Side-chain swaps in an antibody against an RNHCP domain-containing protein

The starting design was an antibody Fv that sat against an RNHCP domain-containing protein from a Nitrospirota bacterium, mainly through CDR-H2, CDR-H3 and the light-chain loops L1 and L3.

Target: MPTIKSGAFVQQCFSSHPLSLNLKTVTPPDRVVMACANCDMRHRLTWRSVITPSGEGTREGADDFGKCVIAHPAEVRISMVDVMNDAVKVRCGECRRTYTFDVSAFETYRKKG

Starting design: VH: QVQLVQSGAEVKKPGSSVKVSCKASGGTLLYSLVSWVRQAPGQGLEWMGWISLFTRAANYAQKFQGRVIITADESSNTAYMELNSLKSEDTAVYYCAKLDFLEKYSPSGRSYYIRPIWGQGTMVTVSS VL: DIVLTQTPLSLPVSLGDQASISCRSSQSLLQSNGNSNLHWYLQKPGQSPKLLIYKVSNRESGVPDRFSGSGSGTDFTLKISRVEAEDLGVYFCSQLTLSLPTTFGAGTKLELK

The two are predicted to dock like this:
């Protein structure tokens, strides 16, 4: 089965069964794969940038995101998907930090096993 | 060019169920979303839900959650909508629509090209 | 949910008149790429809706150039420069995002005086 270049499928998975989406792989500097246990799909997101709240503004968040992924990967979950605006938010339940991704590519493929 | 052909009109009693089919020809539904929309006589359009054949996952409007089941069969290129526990207010024309979320790149970046293709509609009448 | 409010609900015209139909959204439909997924349909009695205009201002193939769409953000307009008999029917605006339920305006009946 092919890899499909469209954000429609991760959007639909998030809308239908957000709790089935789990972090699978992070590939530095700019790529993450989310696995959907409900539909057996993999969603690969490539991002341009990651920001997180800091004081009254925002700052670059890739390092903090990397620390969350290493320390408590099970607490890292998608909290918002808006493919029409190239945006995905990820929240760490342990750190209570939200990461906003500016996504340059959305790809979906079936889990191979 | 893609065409969507729906199953024929149905007359149902209150409390029963209806299952409407939507078959595509001239193209595959596999990479599309199939949306279901209804229109009661003299009323506007009301979205019921959609399904992705690729992921096999469905999403439902809250109003219909628990009463509607949207399914699909990739091998027959057909989507289905089943509405249970029918009431007289479910009397409507039921439409399927094929939605393509094709990504296009332009100088302003990525965009989606959404052009729905509608089925002919299926009249479902609920009366005692 | 995004509420679309159409005005007027009934628009009596004479053939050859200019017609103008408004659609207002309860929240901005403007996306990061500058697009809005706001569409216009015509529905004639006994027929399925027919797409006229997609993404605010783009005419569907086969739609005469007397139809034009405009607007941004929350306010959108469909214009018919010279109404013909085949233009009579009910016009709907619609918004489609993958993140929120699809919604429709209540419709505007274009009818002869």
């Amino acid at each position: 089965m092919p890899t499909i270049k469209s954000g429609a499928f991760v959007q639909q998975c998030f809308s239908s069964h957000p709790l089935s989406l789990n972090l699978k792989t992070v590939t530095p500097p700019d790529r993450v794969v989310m696995a959907c246990a409900n539909c057996d799909m993999r969603h690969r997101l490539t991002w341009r940038s990651v920001i997180t709240p800091s004081g009254e503004g925002t700052r670059e968040g890739a390092d903090d995101f990397g620390k969350c992924v290493i320390a408590h990967p099970a607490e890292v979950r998608i909290s918002m998907v808006d493919v029409m605006n190239d945006a995905v938010k990820v929240r760490c339940g342990e750190c209570r930090r939200t990461y906003t991704f500016d996504v340059s590519a959305f790809e979906t493929y079936r889990k191979k096993g | 060019q893609v065409q969507l052909v729906q199953s024929g009109a149905e007359v149902k009693k209150p409390g029963s169920s209806v299952k409407v089919s939507c078959k595509a020809s001239g193209g595959t539904l596999l990479y599309s979303l199939v949306s279901w929309v209804r229109q009661a006589p003299g009323q506007g359009l009301e979205w019921m839900g959609w399904i992705s054949l690729f992921t096999r996952a469905a999403n439902y409007a809250q109003k219909f959650q628990g009463r509607v089941i949207i399914t699909a069969d990739e091998s027959s290129n057909t989507a289905y909508m089943e509405l249970n526990s029918l009431k007289s207010e479910d009397t409507a024309v039921y439409y399927c629509a094929k939605l393509d979320f094709l990504e296009k790149y332009s100088p302003s970046g990525r965009s989606y090209y959404i052009r729905p293709i509608w089925g002919q509609g299926t009249m479902v009448t609920v009366s005692s | 949910d995004i509420v679309l409010t159409q005005t007027p609900l009934s628009l009596p015209v004479s053939l050859g008149d200019q017609a103008s139909i408004s659609c207002r959204s309860s929240q901005s439909l403007l996306q990061s790429n500058g697009n809005s997924n706001l569409h216009w349909y015509l529905q004639k009695p006994g027929q399925s809706p027919k797409l006229l205009i997609y993404k605010v201002s783009n005419r569907e193939s086969g739609v005469p150039d007397r139809f034009s769409g405009s607007g941004s953000g929350t306010d959108f307009t469909l214009k018919i420069s010279r109404v013909e008999a085949e233009d009579l029917g009910v016009y709907f605006c619609s918004q489609l995002t993958l993140s929120l339920p699809t919604t429709f305006g209540a419709g505007t009946k274009l009818e002869l005086k």

Antibody residues carry H: or L: and are numbered sequentially along each chain; unprefixed residues are the target's. However plausible, the structures and binding effects described here were computed, not measured.

H:Phe54 and H:Thr55 lay against Phe9 and Met41, while H:Ala57 to H:Asn59 hydrogen-bonded along the helix bearing Gln12, Ser15 and Ser16. H:Phe101, H:Tyr112, L:Gln31 and L:Leu98 gathered around Met84, in a target loop. Each variant was built on the best design so far, the incumbent, and compared with it.

1. In the presence of H:A58I and L:Q31R, predicted binding appeared essentially unaffected. H:Ile58 kept the backbone hydrogen bond to Ser16. In CDR-L1, the arginine formed a salt bridge with Asp82 but gave up the glutamine's contact with Met84, and elsewhere H:Ala57 lost its bond to Gln12. Gains and losses may have cancelled, and neither swap was kept.

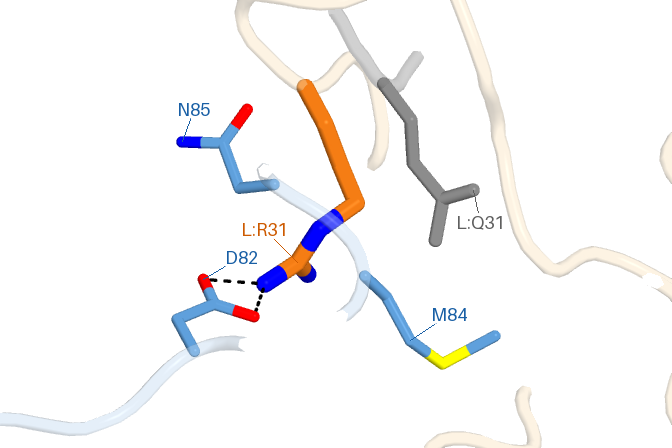
L:Q31R beside Asp82, Met84 and Asn85, with the old side chain gray, the new one orange and target residues blue. In every panel, a dashed line is a polar contact in that particular model; the discussion ignores those that don't recur across predictions.

2. The predicted outcome of H:F101L with L:N37Y was a gain in binding. In CDR-H3, leucine covered Ala8 and Met84 as phenylalanine had. In CDR-L1, where asparagine had only grazed Met84, tyrosine rested against it and hydrogen-bonded to its backbone. A ring tipped with a hydroxyl suits such a site, although the credit could not be divided between the swaps. Both entered the incumbent.

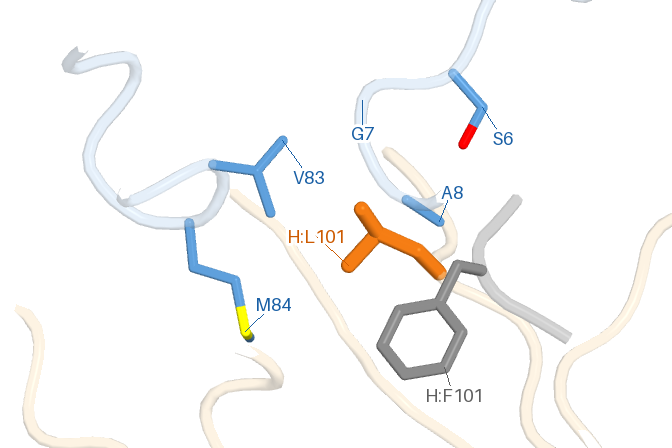
H:F101L with Ser6, Gly7, Ala8, Val83 and Met84.

3. In the H:A58L variant, the modelled association was far weaker than in the incumbent. This CDR-H2 residue kept its backbone bond to Ser16, but its neighbours lost the H:Ala57 bond to Gln12 and the H:Asn59 packing against Ser15. Leucine may have unsettled the loop, yet other contacts formed, and the size of the loss was not explained.

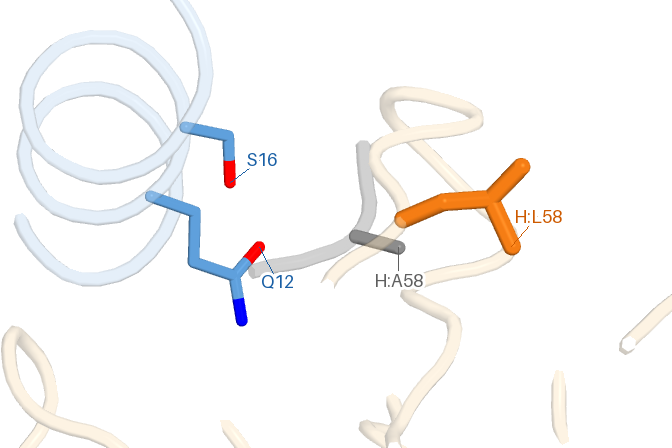
H:A58L with Gln12 and Ser16.

4. H:S52L together with H:A58L seemed to hurt predicted binding severely. H:Ser52 had sat at the fringe of Phe9 and Gln12, and the variant could not be placed reliably enough to read its contacts. Since H:A58L was already damaging alone, the part played by H:S52L remained unknown.

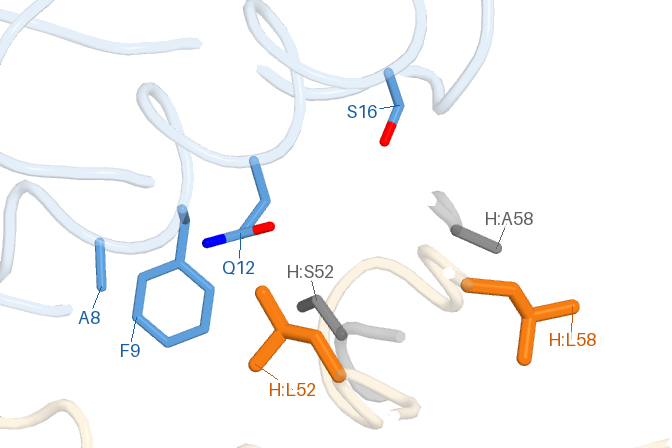
H:S52L and H:A58L with Ala8, Phe9, Gln12 and Ser16.

5. With L:Q31R alone, predicted binding appeared enhanced. Arginine traded the glutamine's hydrogen bond to Asn85 for a salt bridge with Asp82, while still lying against Asn85. Its length and positive charge probably suited this acidic spot. The same bridge had brought no net gain in variant 1, with a second swap and different surroundings. This time the arginine was carried forward.

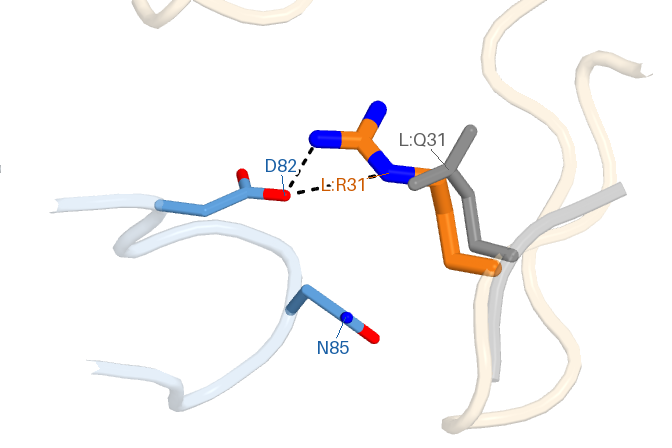
L:Q31R with Asp82 and Asn85.

6. The computed outcome of H:Y112G was a large loss of binding. This CDR-H3 tyrosine had lain across Val83, Met84 and Asp86, hydrogen-bonding to Asp86 and the Val83 backbone. Glycine made no lasting contact, and H:Arg110 also lost its salt bridge to Asp86. The ring thus appeared both to grip the target and to support its own loop.

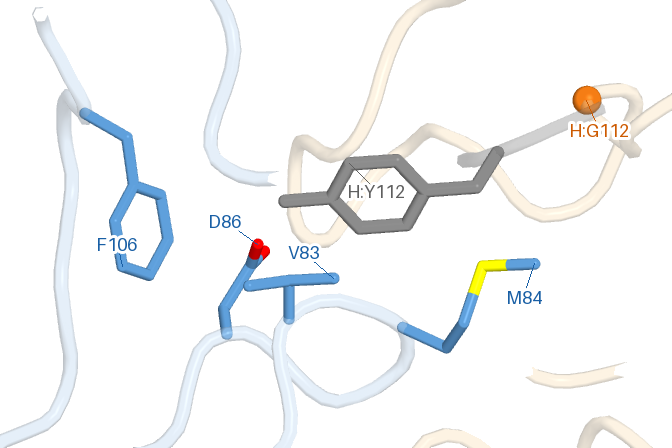
H:Y112G with Val83, Met84, Asp86 and Phe106.

7. In the variant carrying L:N33H and L:Y37L, the predicted interaction was weaker than the incumbent's. Histidine reached Asp86 but gave up the asparagine's bonds to Asn85 and the Met84 backbone. Leucine still touched Met84 but, lacking a hydroxyl, could not bond to its backbone. Nonpolar contact seemed a poor substitute for these polar links, though neither swap was tested alone.

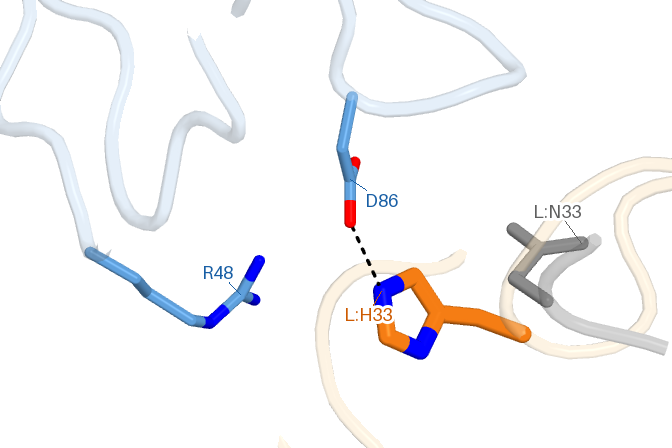
L:N33H with Arg48 and Asp86, the old binder superposed on the new pose.

8. H:T55V, H:A57G and L:S32Y together seemed to help predicted binding. Threonine had touched Phe9, Cys39 and Met41; valine, similar in shape but nonpolar, nestled among Phe9, Gln12, Cys13, His17 and Cys39, its backbone bonding to Asn38. H:Gly57 surrendered the alanine's contacts with Gln12, while H:Trp50 settled against Ser15 and Ser16. L:Tyr32 kept only the backbone bond to Asn85. Glycine may have let CDR-H2 reseat around the valine, but no swap was isolated. All three joined the incumbent.

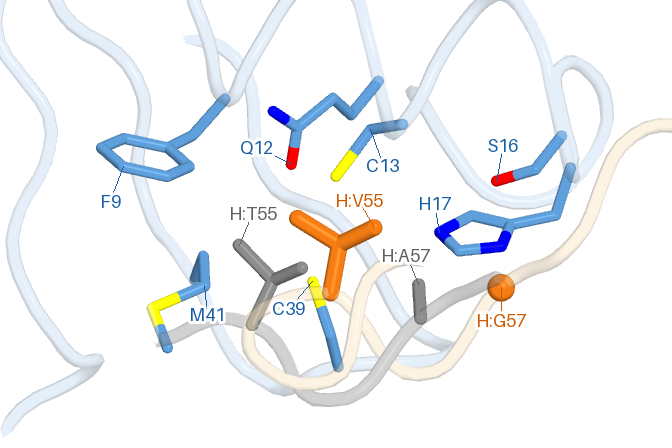
H:T55V and H:A57G with Phe9, Gln12, Cys13, Ser16, His17, Cys39 and Met41.

9. In the presence of H:R56Q, H:A58I and H:L102R, predicted binding appeared diminished. H:Arg56, despite lying near the target's like-charged Arg110, had hydrogen-bonded to Asn38 and leaned on Cys39. Glutamine merely brushed His17 and Asn38, and H:Val55 lost its Asn38 bond too. H:Ile58 made a backbone bond to Ser16, and H:Arg102 reached Phe9 where leucine had made no stable contact. The looser hold on Asn38 was one possible cause.

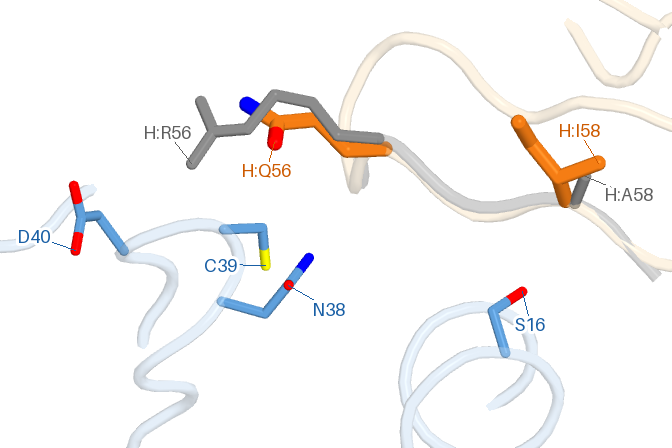
H:R56Q and H:A58I with Ser16, Asn38, Cys39 and Asp40.

10. The expected outcome of H:L102R with L:V56A was a loss of binding. The CDR-H3 arginine only skirted Ile4, Ser6 and Phe9, while the CDR-L2 position stayed clear of the target with either residue. H:Trp50 left Ser15 and Ser16, and H:Ser52 lost its bond to Gln12, suggesting an indirect effect on how the antibody sat.

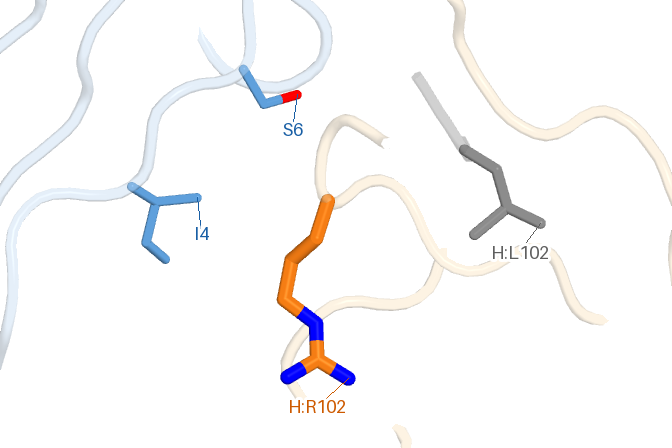
H:L102R with Ile4 and Ser6, the old binder superposed on the new pose.

11. With H:L53I, H:R56Q and L:L100P, the modelled association was weaker than in the incumbent. H:53 and L:100 made no persistent contact before or after. H:Gln56 kept a backbone bond to Asn38 but lost the arginine's other links to Asn38 and Cys39. L:Ser99 also let go of Asp82, perhaps because the adjacent proline constrained CDR-L3. Either loss could have contributed.

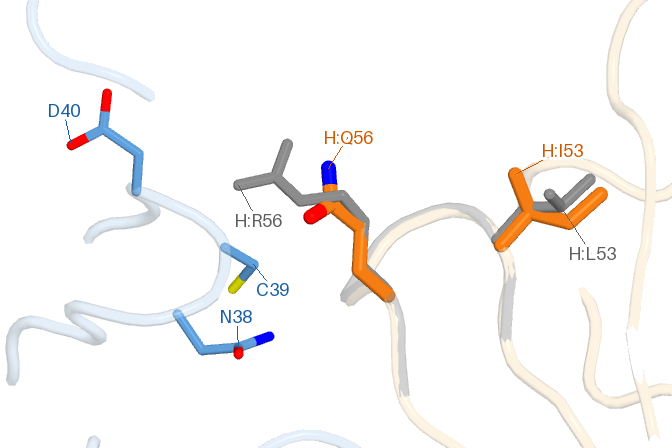
H:R56Q and H:L53I with Asn38, Cys39 and Asp40.

12. H:V55Y seemed to hurt predicted binding greatly. Tyrosine touched the valine's hollow, reached on to Cys36 and hydrogen-bonded to His43 and the Phe9 backbone. However, the Asn38 bond vanished, H:Trp50 came away from Gln12 and Ser16, and H:Phe54 left Met1. The ring was probably too large to fit without displacing its neighbours, so its added contacts did not mean a better interface.

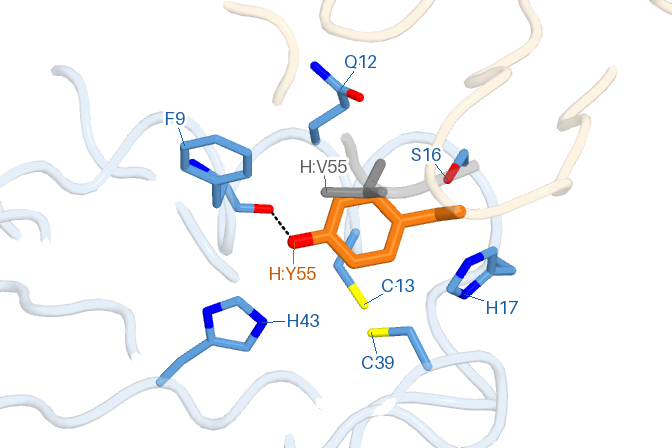
H:V55Y with Phe9, Gln12, Cys13, Ser16, His17, Cys39 and His43.

13. With H:A58I alone, predicted binding appeared unaffected, and alanine was retained. Both residues made only glancing contact with Ser16, and nothing else changed. Bulk alone was therefore unlikely to explain the earlier penalty for leucine; branching or the different surrounding loop may have mattered.

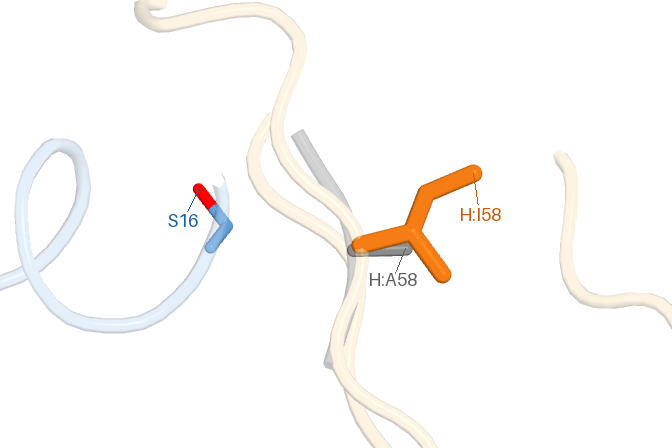
H:A58I with Ser16.

14. The computed outcome of H:R56Q with L:L100P was a loss of binding. Proline now touched Ser15, but glutamine again lost the arginine's hold on Asn38 and Cys39, and H:Val55 its Asn38 bond. Every variant containing H:R56Q had fared worse, suggesting that those contacts outweighed any charge repulsion, although the swap always had company.

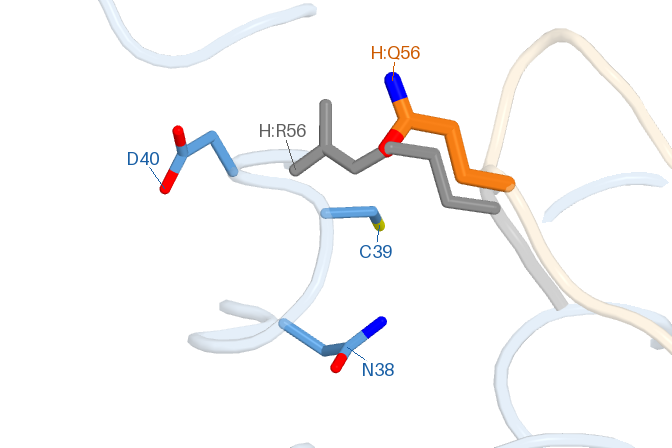
H:R56Q with Asn38, Cys39 and Asp40.

15. In the H:L102R variant, the predicted interaction was weaker than the incumbent's. Arginine reached Phe9, which leucine had not, but H:Trp50 lost Gln12, Ser15 and Ser16. The long, charged side chain may have shifted the antibody along the helix. This swap alone could therefore have accounted for the losses in variants 9 and 10.

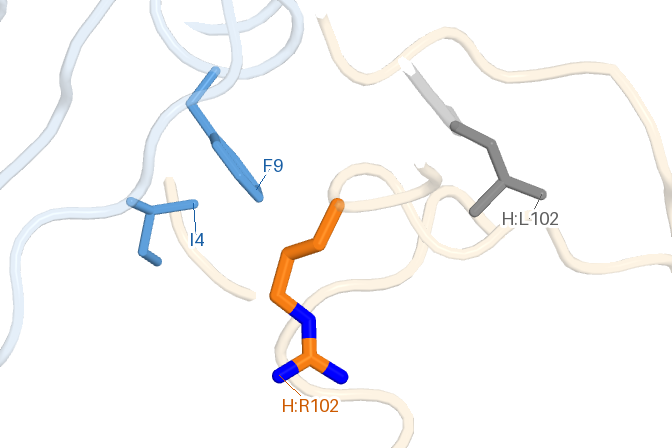
H:L102R with Ile4 and Phe9, the old binder superposed on the new pose.

The best design overall was variant 8, carrying H:T55V, H:A57G, H:F101L, L:Q31R, L:S32Y and L:N37Y. It was predicted to bind far better than the start, with a confidently modelled interface.

Final design: VH: QVQLVQSGAEVKKPGSSVKVSCKASGGTLLYSLVSWVRQAPGQGLEWMGWISLFVRGANYAQKFQGRVIITADESSNTAYMELNSLKSEDTAVYYCAKLDLLEKYSPSGRSYYIRPIWGQGTMVTVSS VL: DIVLTQTPLSLPVSLGDQASISCRSSQSLLRYNGNSYLHWYLQKPGQSPKLLIYKVSNRESGVPDRFSGSGSGTDFTLKISRVEAEDLGVYFCSQLTLSLPTTFGAGTKLELK

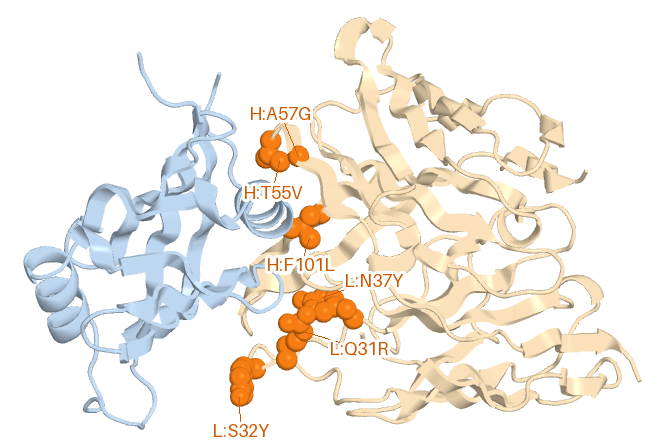
The final complex, with the target pale blue, the binder pale orange and side chains that differ from the start as orange spheres.

The predictions favored a binder that held two patches. Around Phe9 and the helix, they favored a compact nonpolar residue at H:55, with glycine at H:57, the aromatic H:Trp50 and H:Phe54 lying against the target, and probably arginine at H:56 for Asn38 and Cys39. At Asp82 to Asp86, they favored a positive charge at L:31, tyrosines at H:112 and L:37 to combine packing with hydrogen bonds to the target backbone, asparagine at L:33 and leucine at H:101 beside Met84. They disfavored a bulky ring at H:55, leucine at H:58, arginine at H:102 and removal of the H:112 side chain.